# Side-chain swaps in a minibinder against a Chitinophaga XRE-family regulator

A loop phenylalanine, flanked in sequence by two helical ones, marks the binding site on the target, an XRE-family transcriptional regulator from Chitinophaga. Every structure and binding outcome described here is computed rather than measured.

Target sequence: MNIGKAIQTLRTKKNITQKELAEKIGITQTGLSYIETGVKHPSENSLEKIANALGSSVAFIKLASLDLDKDVPQDKRAEFDELFPDFVATMQRLLIN

Starting minibinder, 83 residues: SEEEEIEFLKDLLDILEWLESIENADILAAKLMLVTVILGDDEIWEEFKKVYRKRYKMSEEELKRKLNEIIRKAKEKIREILQ

A model of the two together, with the target as the first chain:
């Protein structure tokens, strides 16, 4: 899972700056940068604040953190891609819109 | 590590519980596909593939019911591992 990247992707797609999100959840911009780059793992409390500030949920952010390249078993990847060839594009529309 | 694997499985449980709240069957199917393939349980994955390949032959209500049954089974498998 890459929870920091999921947060960064969602924040950026909503046109919210790191500074704005950090202020909204009561941490420093540097602290948020450490979370988004994976230097620091967010606490459950911080993750709840981040999710609320982004109009999302912790469960959604956890889903968005799943990595097709790292988390999908290698022996199942080809069949996954066959079943859902447009998966990445479709999930981007479904997760944001 | 075992602790990292335990936390990953707990995160999958949280996702699966949240998926039960999704009303749109097509959105549910897309999100559940990712979770079931990543879970790595062959029985769950085979059952998901059967349902997904036949999704256009079902009403949305029937599709939703079958997907929720897969969620229930997946949660059971994870809980057995975590006990």
């Amino acid at each position: 899972m890459n929870i920091g990247k999921a947060i960064q992707t969602l924040r950026t797609k909503k046109n919210i700056t790191q500074k704005e999100l950090a202020e909204k959840i009561g941490i420093t911009q540097t602290g948020l940068s450490y979370i988004e780059t994976g230097v620091k793992h967010p606490s459950e409390n911080s993750l709840e604040k981040i999710a609320n500030a982004l109009g999302s949920s912790v469960a959604f952010i956890k889903l968005a953190s799943l990595d097709l390249d790292k988390d999908v078993p290698q022996d199942k990847r080809a069949e996954f891609d066959e079943l859902f060839p447009d998966f990445v594009a479709t999930m981007q529309r479904l997760l944001i819109n | 590590s075992e602790e990292e694997e335990i936390e990953f499985l707990k995160d999958l449980l949280d996702i699966l519980e949240w998926l039960e709240s999704i009303e749109n069957a097509d959105i549910l199917a897309a999100k559940l596909m990712l979770v079931t393939v990543i879970l790595g349980d062959d029985e769950i994955w085979e059952e998901f593939k059967k349902v997904y390949r036949k999704r256009y032959k079902m009403s949305e209500e029937e599709l939703k019911r079958k997907l929720n049954e897969i969620i229930r089974k997946a949660k059971e498998k994870i809980r057995e591992i975590l006990q």

Binder helix 1 lies against target Lys62, Leu63 and Leu66, helix 2 meets target Phe80, Phe84 and Phe87, and helix 3 forms salt bridges with target Lys76 and Glu79. Each variant is built on and compared with the working design, the best so far. All swaps are in the binder.

1. Introducing Ala30Leu/Lys31Ile is predicted to leave binding about the same. In binder helix 2, Leu30 keeps target Phe84 and adds Phe87, while Ile31 keeps target Leu63 but loses Met91. Gain and loss may cancel, and neither swap is kept.

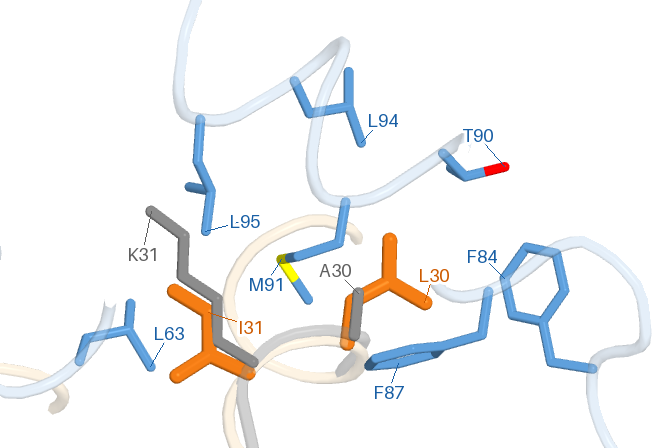
Lys31Ile and Ala30Leu, old side chains in gray and new in orange, with target residues including Leu63, Phe84, Phe87 and Met91 in blue. Only one of the repeated predictions is pictured each time, with dashes for its possible hydrogen bonds; only those that persist from model to model count as bonds in the text.

2. As a result of Asp11Ile/Asp14Glu/Lys31Gln, predicted affinity is neither gained nor lost. In binder helix 1, Ile11 still touches target Met1 and Lys62 but gives up its salt bridge. Binder Glu14 keeps its own bridge to that lysine, though near the like-charged target Glu44, and binder Gln31 preserves the old packing. The starting design stays.

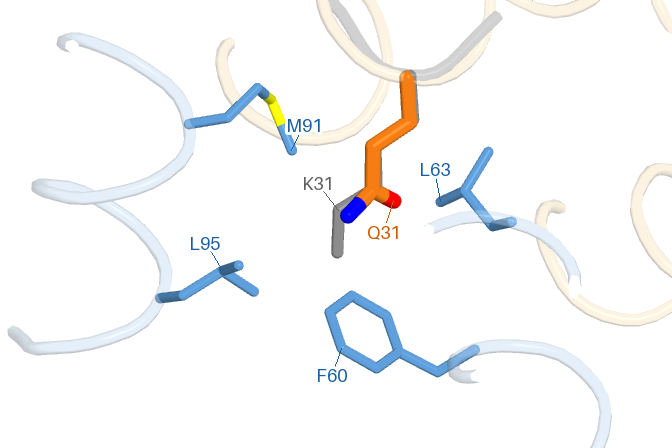
Lys31Gln with target Phe60, Leu63, Met91 and Leu95.

3. With Ile38Thr in place, the working design is expected to be outperformed. This helix 2 position lets go of target Leu66 but stays against Asp71 and Val72. A smaller, polar side chain plausibly suits the neighbouring carboxylate better than isoleucine does. The swap is carried forward.

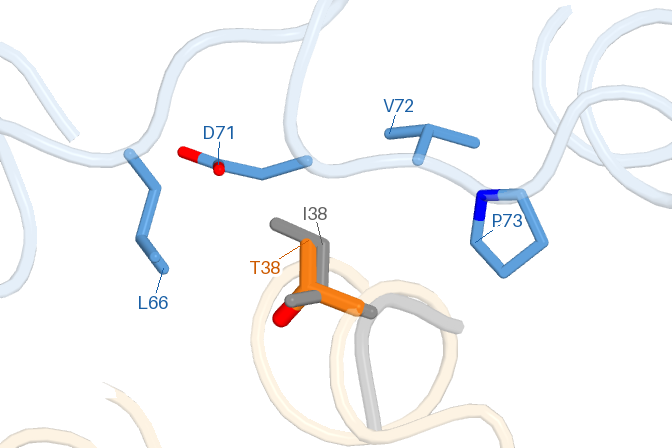
Ile38Thr with target Leu66, Asp71, Val72 and Pro73.

4. The Leu12Glu/Tyr52Phe/Arg53Lys variant is predicted to underperform the working design by a wide margin. Binder Glu12 loses the leucine's contact with target Leu66, and nearby binder Phe8 comes away from the target. In binder helix 3, Phe52 adds target Phe84, while Lys53 lacks the arginine's bridge to target Glu79. A charge placed in hydrophobic packing is a likely cause, though not isolated. All three swaps are dropped.

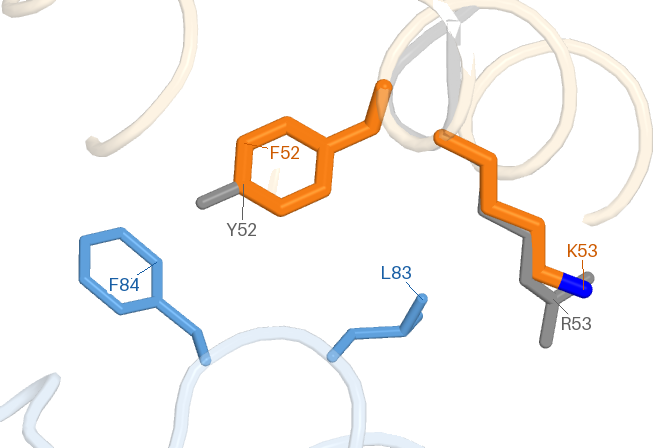
Arg53Lys and Tyr52Phe with target Leu83 and Phe84, the old binder overlaid on the new pose.

5. For Phe8Met/Ile22Phe, predicted affinity is diminished versus the working design. Binder Met8 still meets target Met1, Leu66 and Asp71, and binder loop position 22, previously without a steady partner, only grazes target Asn97. Binder Trp18 and Thr38 lose target Leu63 and Val72, respectively. Either swap could be responsible, and neither is kept.

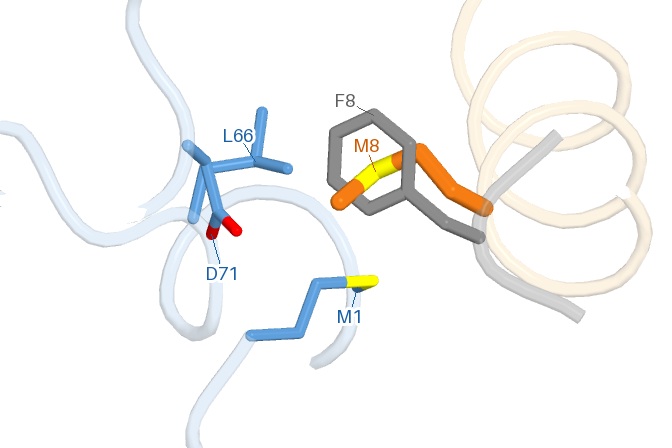
Phe8Met with target Met1, Leu66 and Asp71.

6. When Glu7Gln is introduced, the modelled complex is essentially no different in strength. Neither side chain at this helix 1 position contacts the target consistently here, which may be why removing the charge matters little. Glutamate stays.

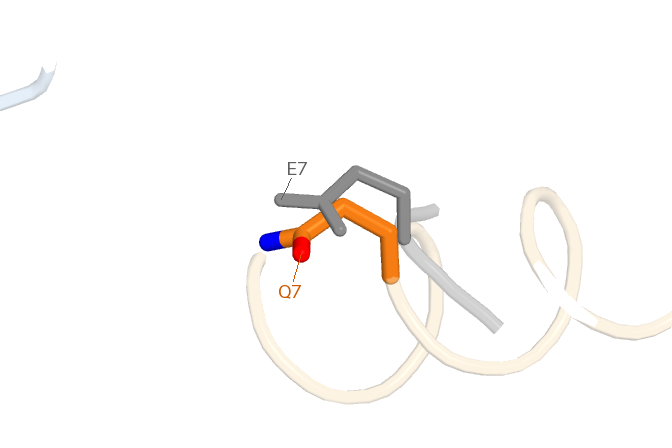
Glu7Gln, with no target residue near enough to draw.

7. Introducing Tyr52Arg is predicted to leave binding intact. The tyrosine rests on target Leu83, whereas arginine hydrogen-bonds to that residue's backbone and lies against target Phe84. The trade appears even and is not adopted.

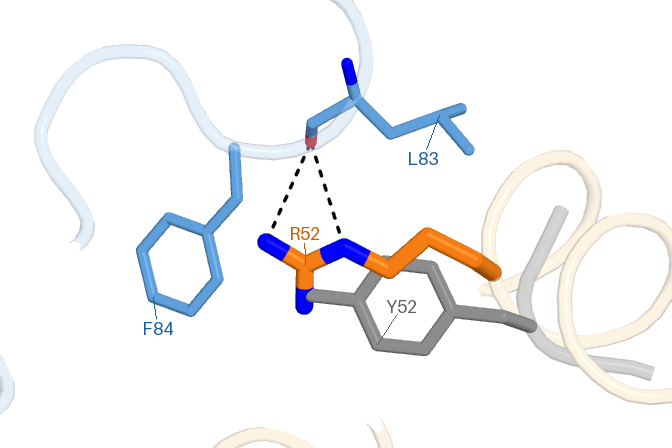
Tyr52Arg with target Leu83 and Phe84.

8. As a result of Asp14Glu/Leu34Pro/Tyr52His, predicted affinity falls. Binder position 34 exchanges target Leu66 and Phe87 for Leu68 and Leu94. Binder His52 moves from target Leu83 to Phe84, and binder Glu14 keeps its salt bridge. Proline lacks a backbone amide hydrogen and may distort helix 2, although its effect is not separated from the others. The set is discarded.

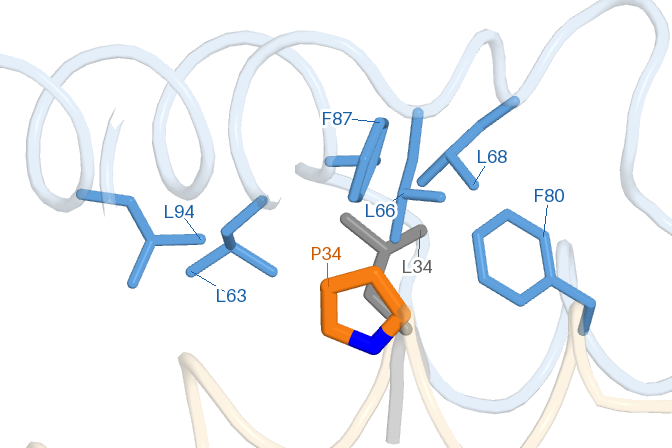
Leu34Pro with target residues including Leu66, Leu68, Phe87 and Leu94.

9. If Leu34Ala/Val37Phe/Thr38Val goes ahead, the working design is expected to be much the better binder, so it stands. The original helix 2 residues together cover target Leu66, Asp71, Val72, Lys76, Phe80 and Phe87. The variant cannot be placed reliably on the target, so a cavity at binder position 34 or crowding at 37 remains conjecture.

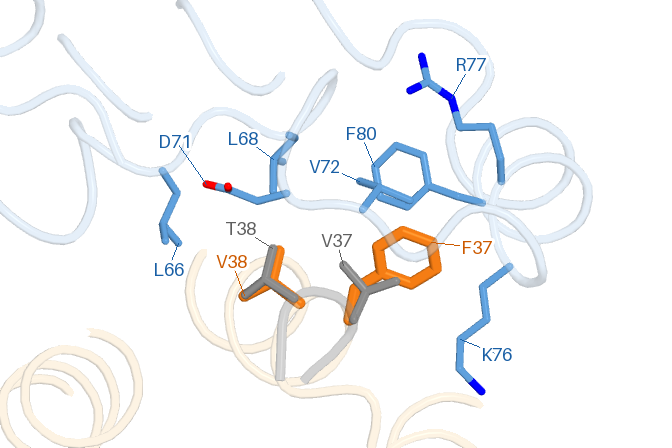
Val37Phe and Thr38Val with target residues including Asp71, Val72, Lys76 and Phe80.

10. The Asp11Asn/Trp18Met variant is predicted to outperform the working design. Binder Asn11 replaces the salt bridge to target Lys62 with a hydrogen bond, and binder Met18 covers target Ala59, Phe60 and Leu63 as tryptophan did. Binder Ile15 and Lys31 gain target Leu66 and Leu95, respectively. Flexible methionine may let the helices settle more closely, but credit belongs to the pair, and both are kept.

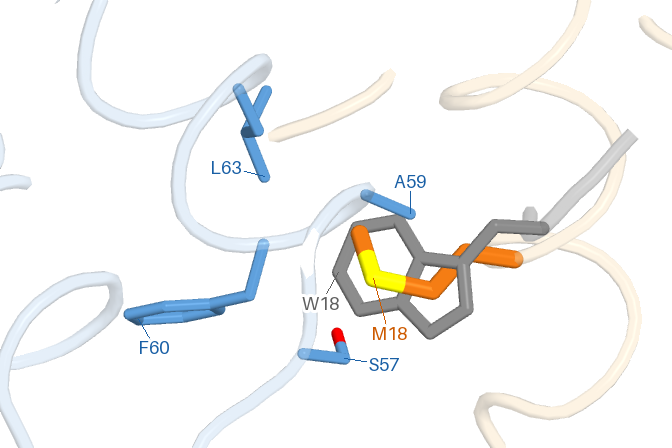
Trp18Met with target Ser57, Ala59, Phe60 and Leu63.

11. For Asp42Met, predicted affinity is diminished. In binder helix 3, methionine still touches target Lys76 but cannot form the aspartate's salt bridge. Charge pairing seems worth more here than nonpolar contact, and aspartate stays.

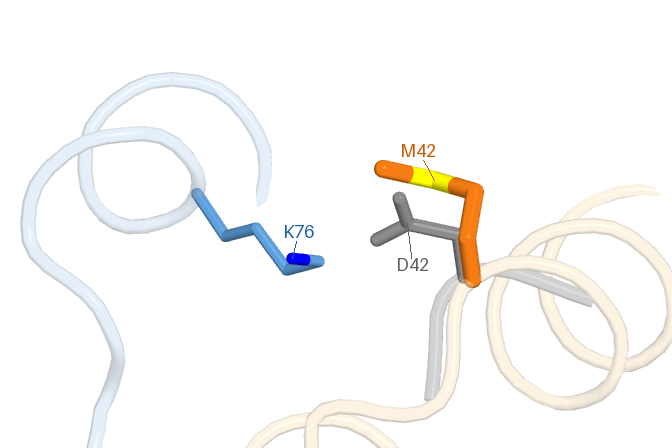
Asp42Met with target Lys76.

12. When Glu7Gln/Val37Tyr/Tyr52Phe is introduced, the modelled complex is far weaker, with no dependable arrangement of the two chains. In the working design, which is retained, Glu7 now hydrogen-bonds to target His41, Tyr52 rests on target Leu83, and Val37 fits among target Val72, Lys76 and Phe80. As in variant 9, an aromatic ring at binder position 37 may be too large, though it is never tested alone.

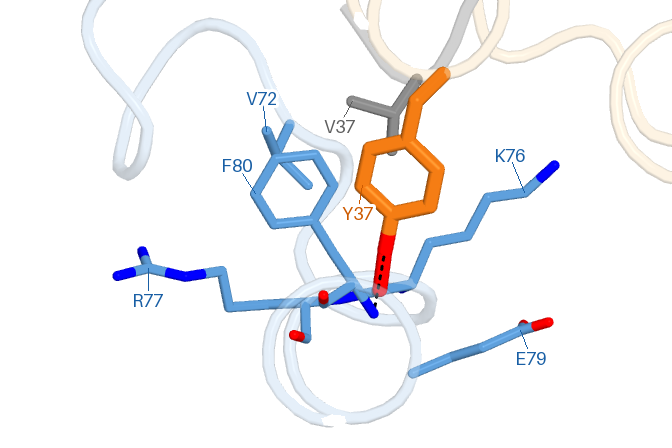
Val37Tyr with target Val72, Lys76, Arg77, Glu79 and Phe80.

13. Introducing Ile22Trp/Lys31Ala/Met33Gly is predicted to raise binding. From the binder loop, Trp22 reaches target Phe60, Leu63 and Leu94, where isoleucine had no lasting contact. Binder Ala31 keeps target Leu63 but releases Leu94 and Leu95. Binder Gly33 largely vacates target Phe80, Leu83 and Phe84, while binder Phe48 and Tyr52 gain contact with the last of these. The smaller residues may make room for the aromatic ones. All three are carried forward.

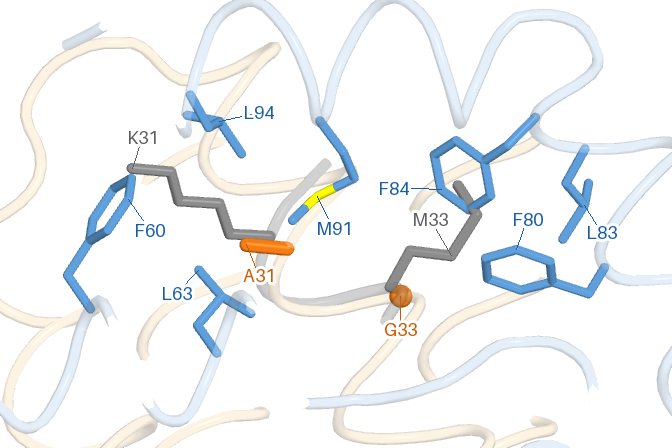
Lys31Ala and Met33Gly with target residues including Leu63, Phe80, Phe84 and Leu94.

14. As a result of Leu34Val/Phe48Leu, computed affinity drops. Binder Val34 retains target Leu66, Phe80 and Phe87, but Leu48 in binder helix 3 loses target Phe84. Binder Phe8 also parts from target Leu66 and Asp71. The missing contact between aromatic rings is a plausible cause, and the pair is dropped.

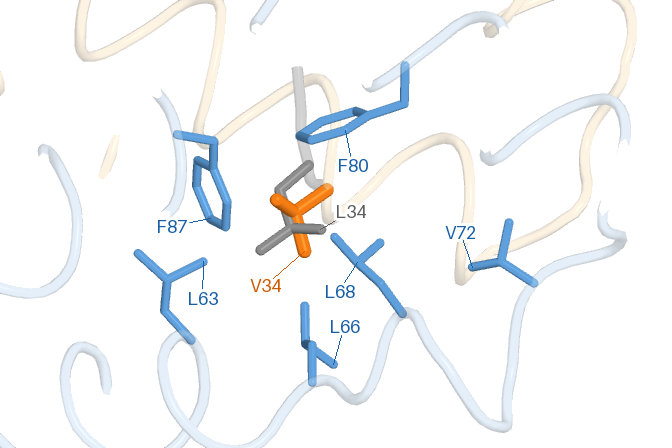
Leu34Val with target residues including Leu66, Phe80 and Phe87.

15. If Leu34Arg goes ahead, the working design is expected to remain the better binder. Arginine keeps the leucine's partners and adds target Leu68, a hydrogen bond to the backbone of target Asp67 and a salt bridge with target Asp71. Elsewhere, binder Arg53 loses its bridge to target Glu79. Placing a charge among hydrophobic residues probably costs more than the new contacts return. Leucine stays.

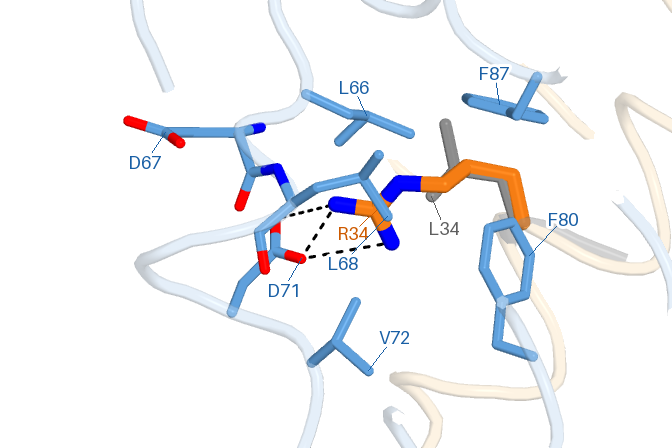
Leu34Arg with target residues including Asp67, Leu68, Asp71 and Phe80.

16. The Leu34Val/Arg53Lys variant is predicted to perform like the working design. Binder Val34 again keeps the leucine's partners, and binder Lys53 holds target Leu83 without the bridge to Glu79. This points to Phe48Leu as the likelier liability in variant 14, and away from Arg53Lys in variant 4. Neither swap is adopted.

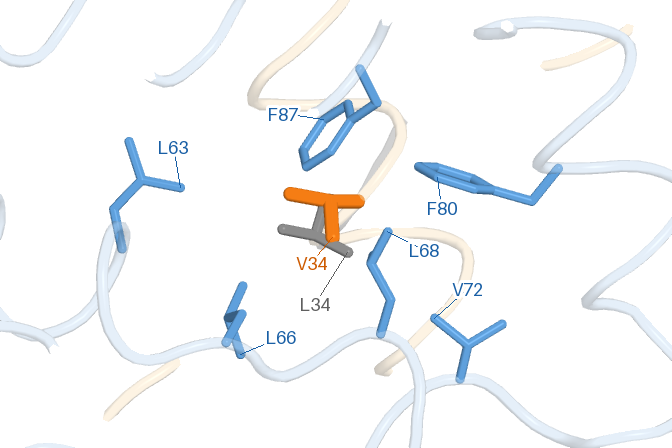
Leu34Val with target Leu63, Leu66, Leu68, Val72, Phe80 and Phe87.

17. For Asn11Ser/Val35His/Phe48Leu, predicted affinity is greatly diminished. Binder Ser11 loses the hydrogen bond to target Lys62, binder His35 loses a glancing contact with target Leu66, and binder Leu48 again misses target Phe84. Binder Phe8 loosens as in variant 14. The larger drop suggests an added cost from serine or histidine, and the set is discarded.

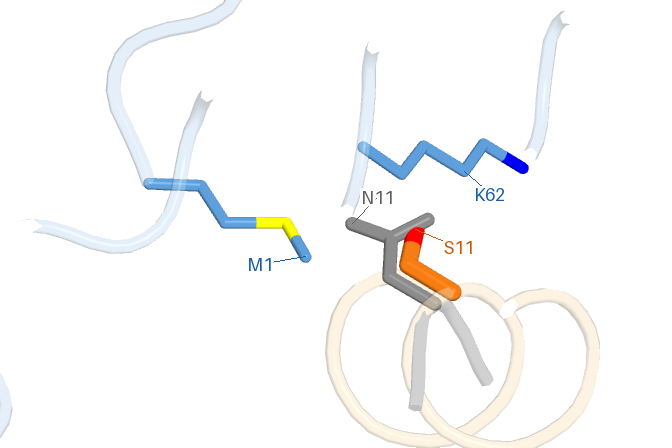
Asn11Ser with target Met1 and Lys62.

The best design overall is variant 13, which carries Asp11Asn/Trp18Met/Ile22Trp/Lys31Ala/Met33Gly/Ile38Thr. It is predicted to bind far better than the start, and its interface is modelled with confidence.

Final sequence: SEEEEIEFLKNLLDILEMLESWENADILAAALGLVTVTLGDDEIWEEFKKVYRKRYKMSEEELKRKLNEIIRKAKEKIREILQ

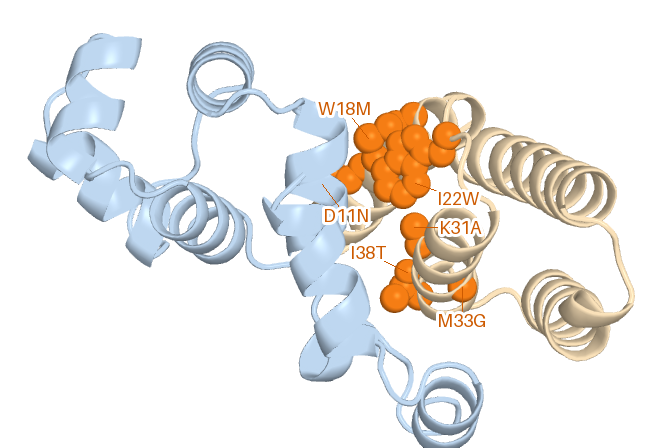
The final complex, with the target pale blue, the binder pale orange and side chains that differ from the start as orange spheres.

Against this target, the predictions favor well-fitted hydrophobic packing with polar edges. Binder Phe8, Leu12, Ile15 and Met18 cover the nonpolar stretch from target Ala59 to Leu66, and binder Trp22, accompanied by small residues at 31 and 33, extends that cover to target Leu94. The target's Phe80, Phe84 and Phe87 are suited by leucine or valine at binder position 34, valine at 37 and phenylalanine at 48. At the edges, the favored binder residues are Thr38 beside target Asp71, Asp42 against target Lys76, and Asn11, introduced with Met18, at target Lys62. Binder positions 52 and 53 tolerate some change.

The predictions disfavor arginine at binder position 34 and replacing the acid at 42 with methionine. On the less direct evidence of combined swaps, they also disfavor a charge at 12, proline at 34, an aromatic ring at 37 and leucine at 48.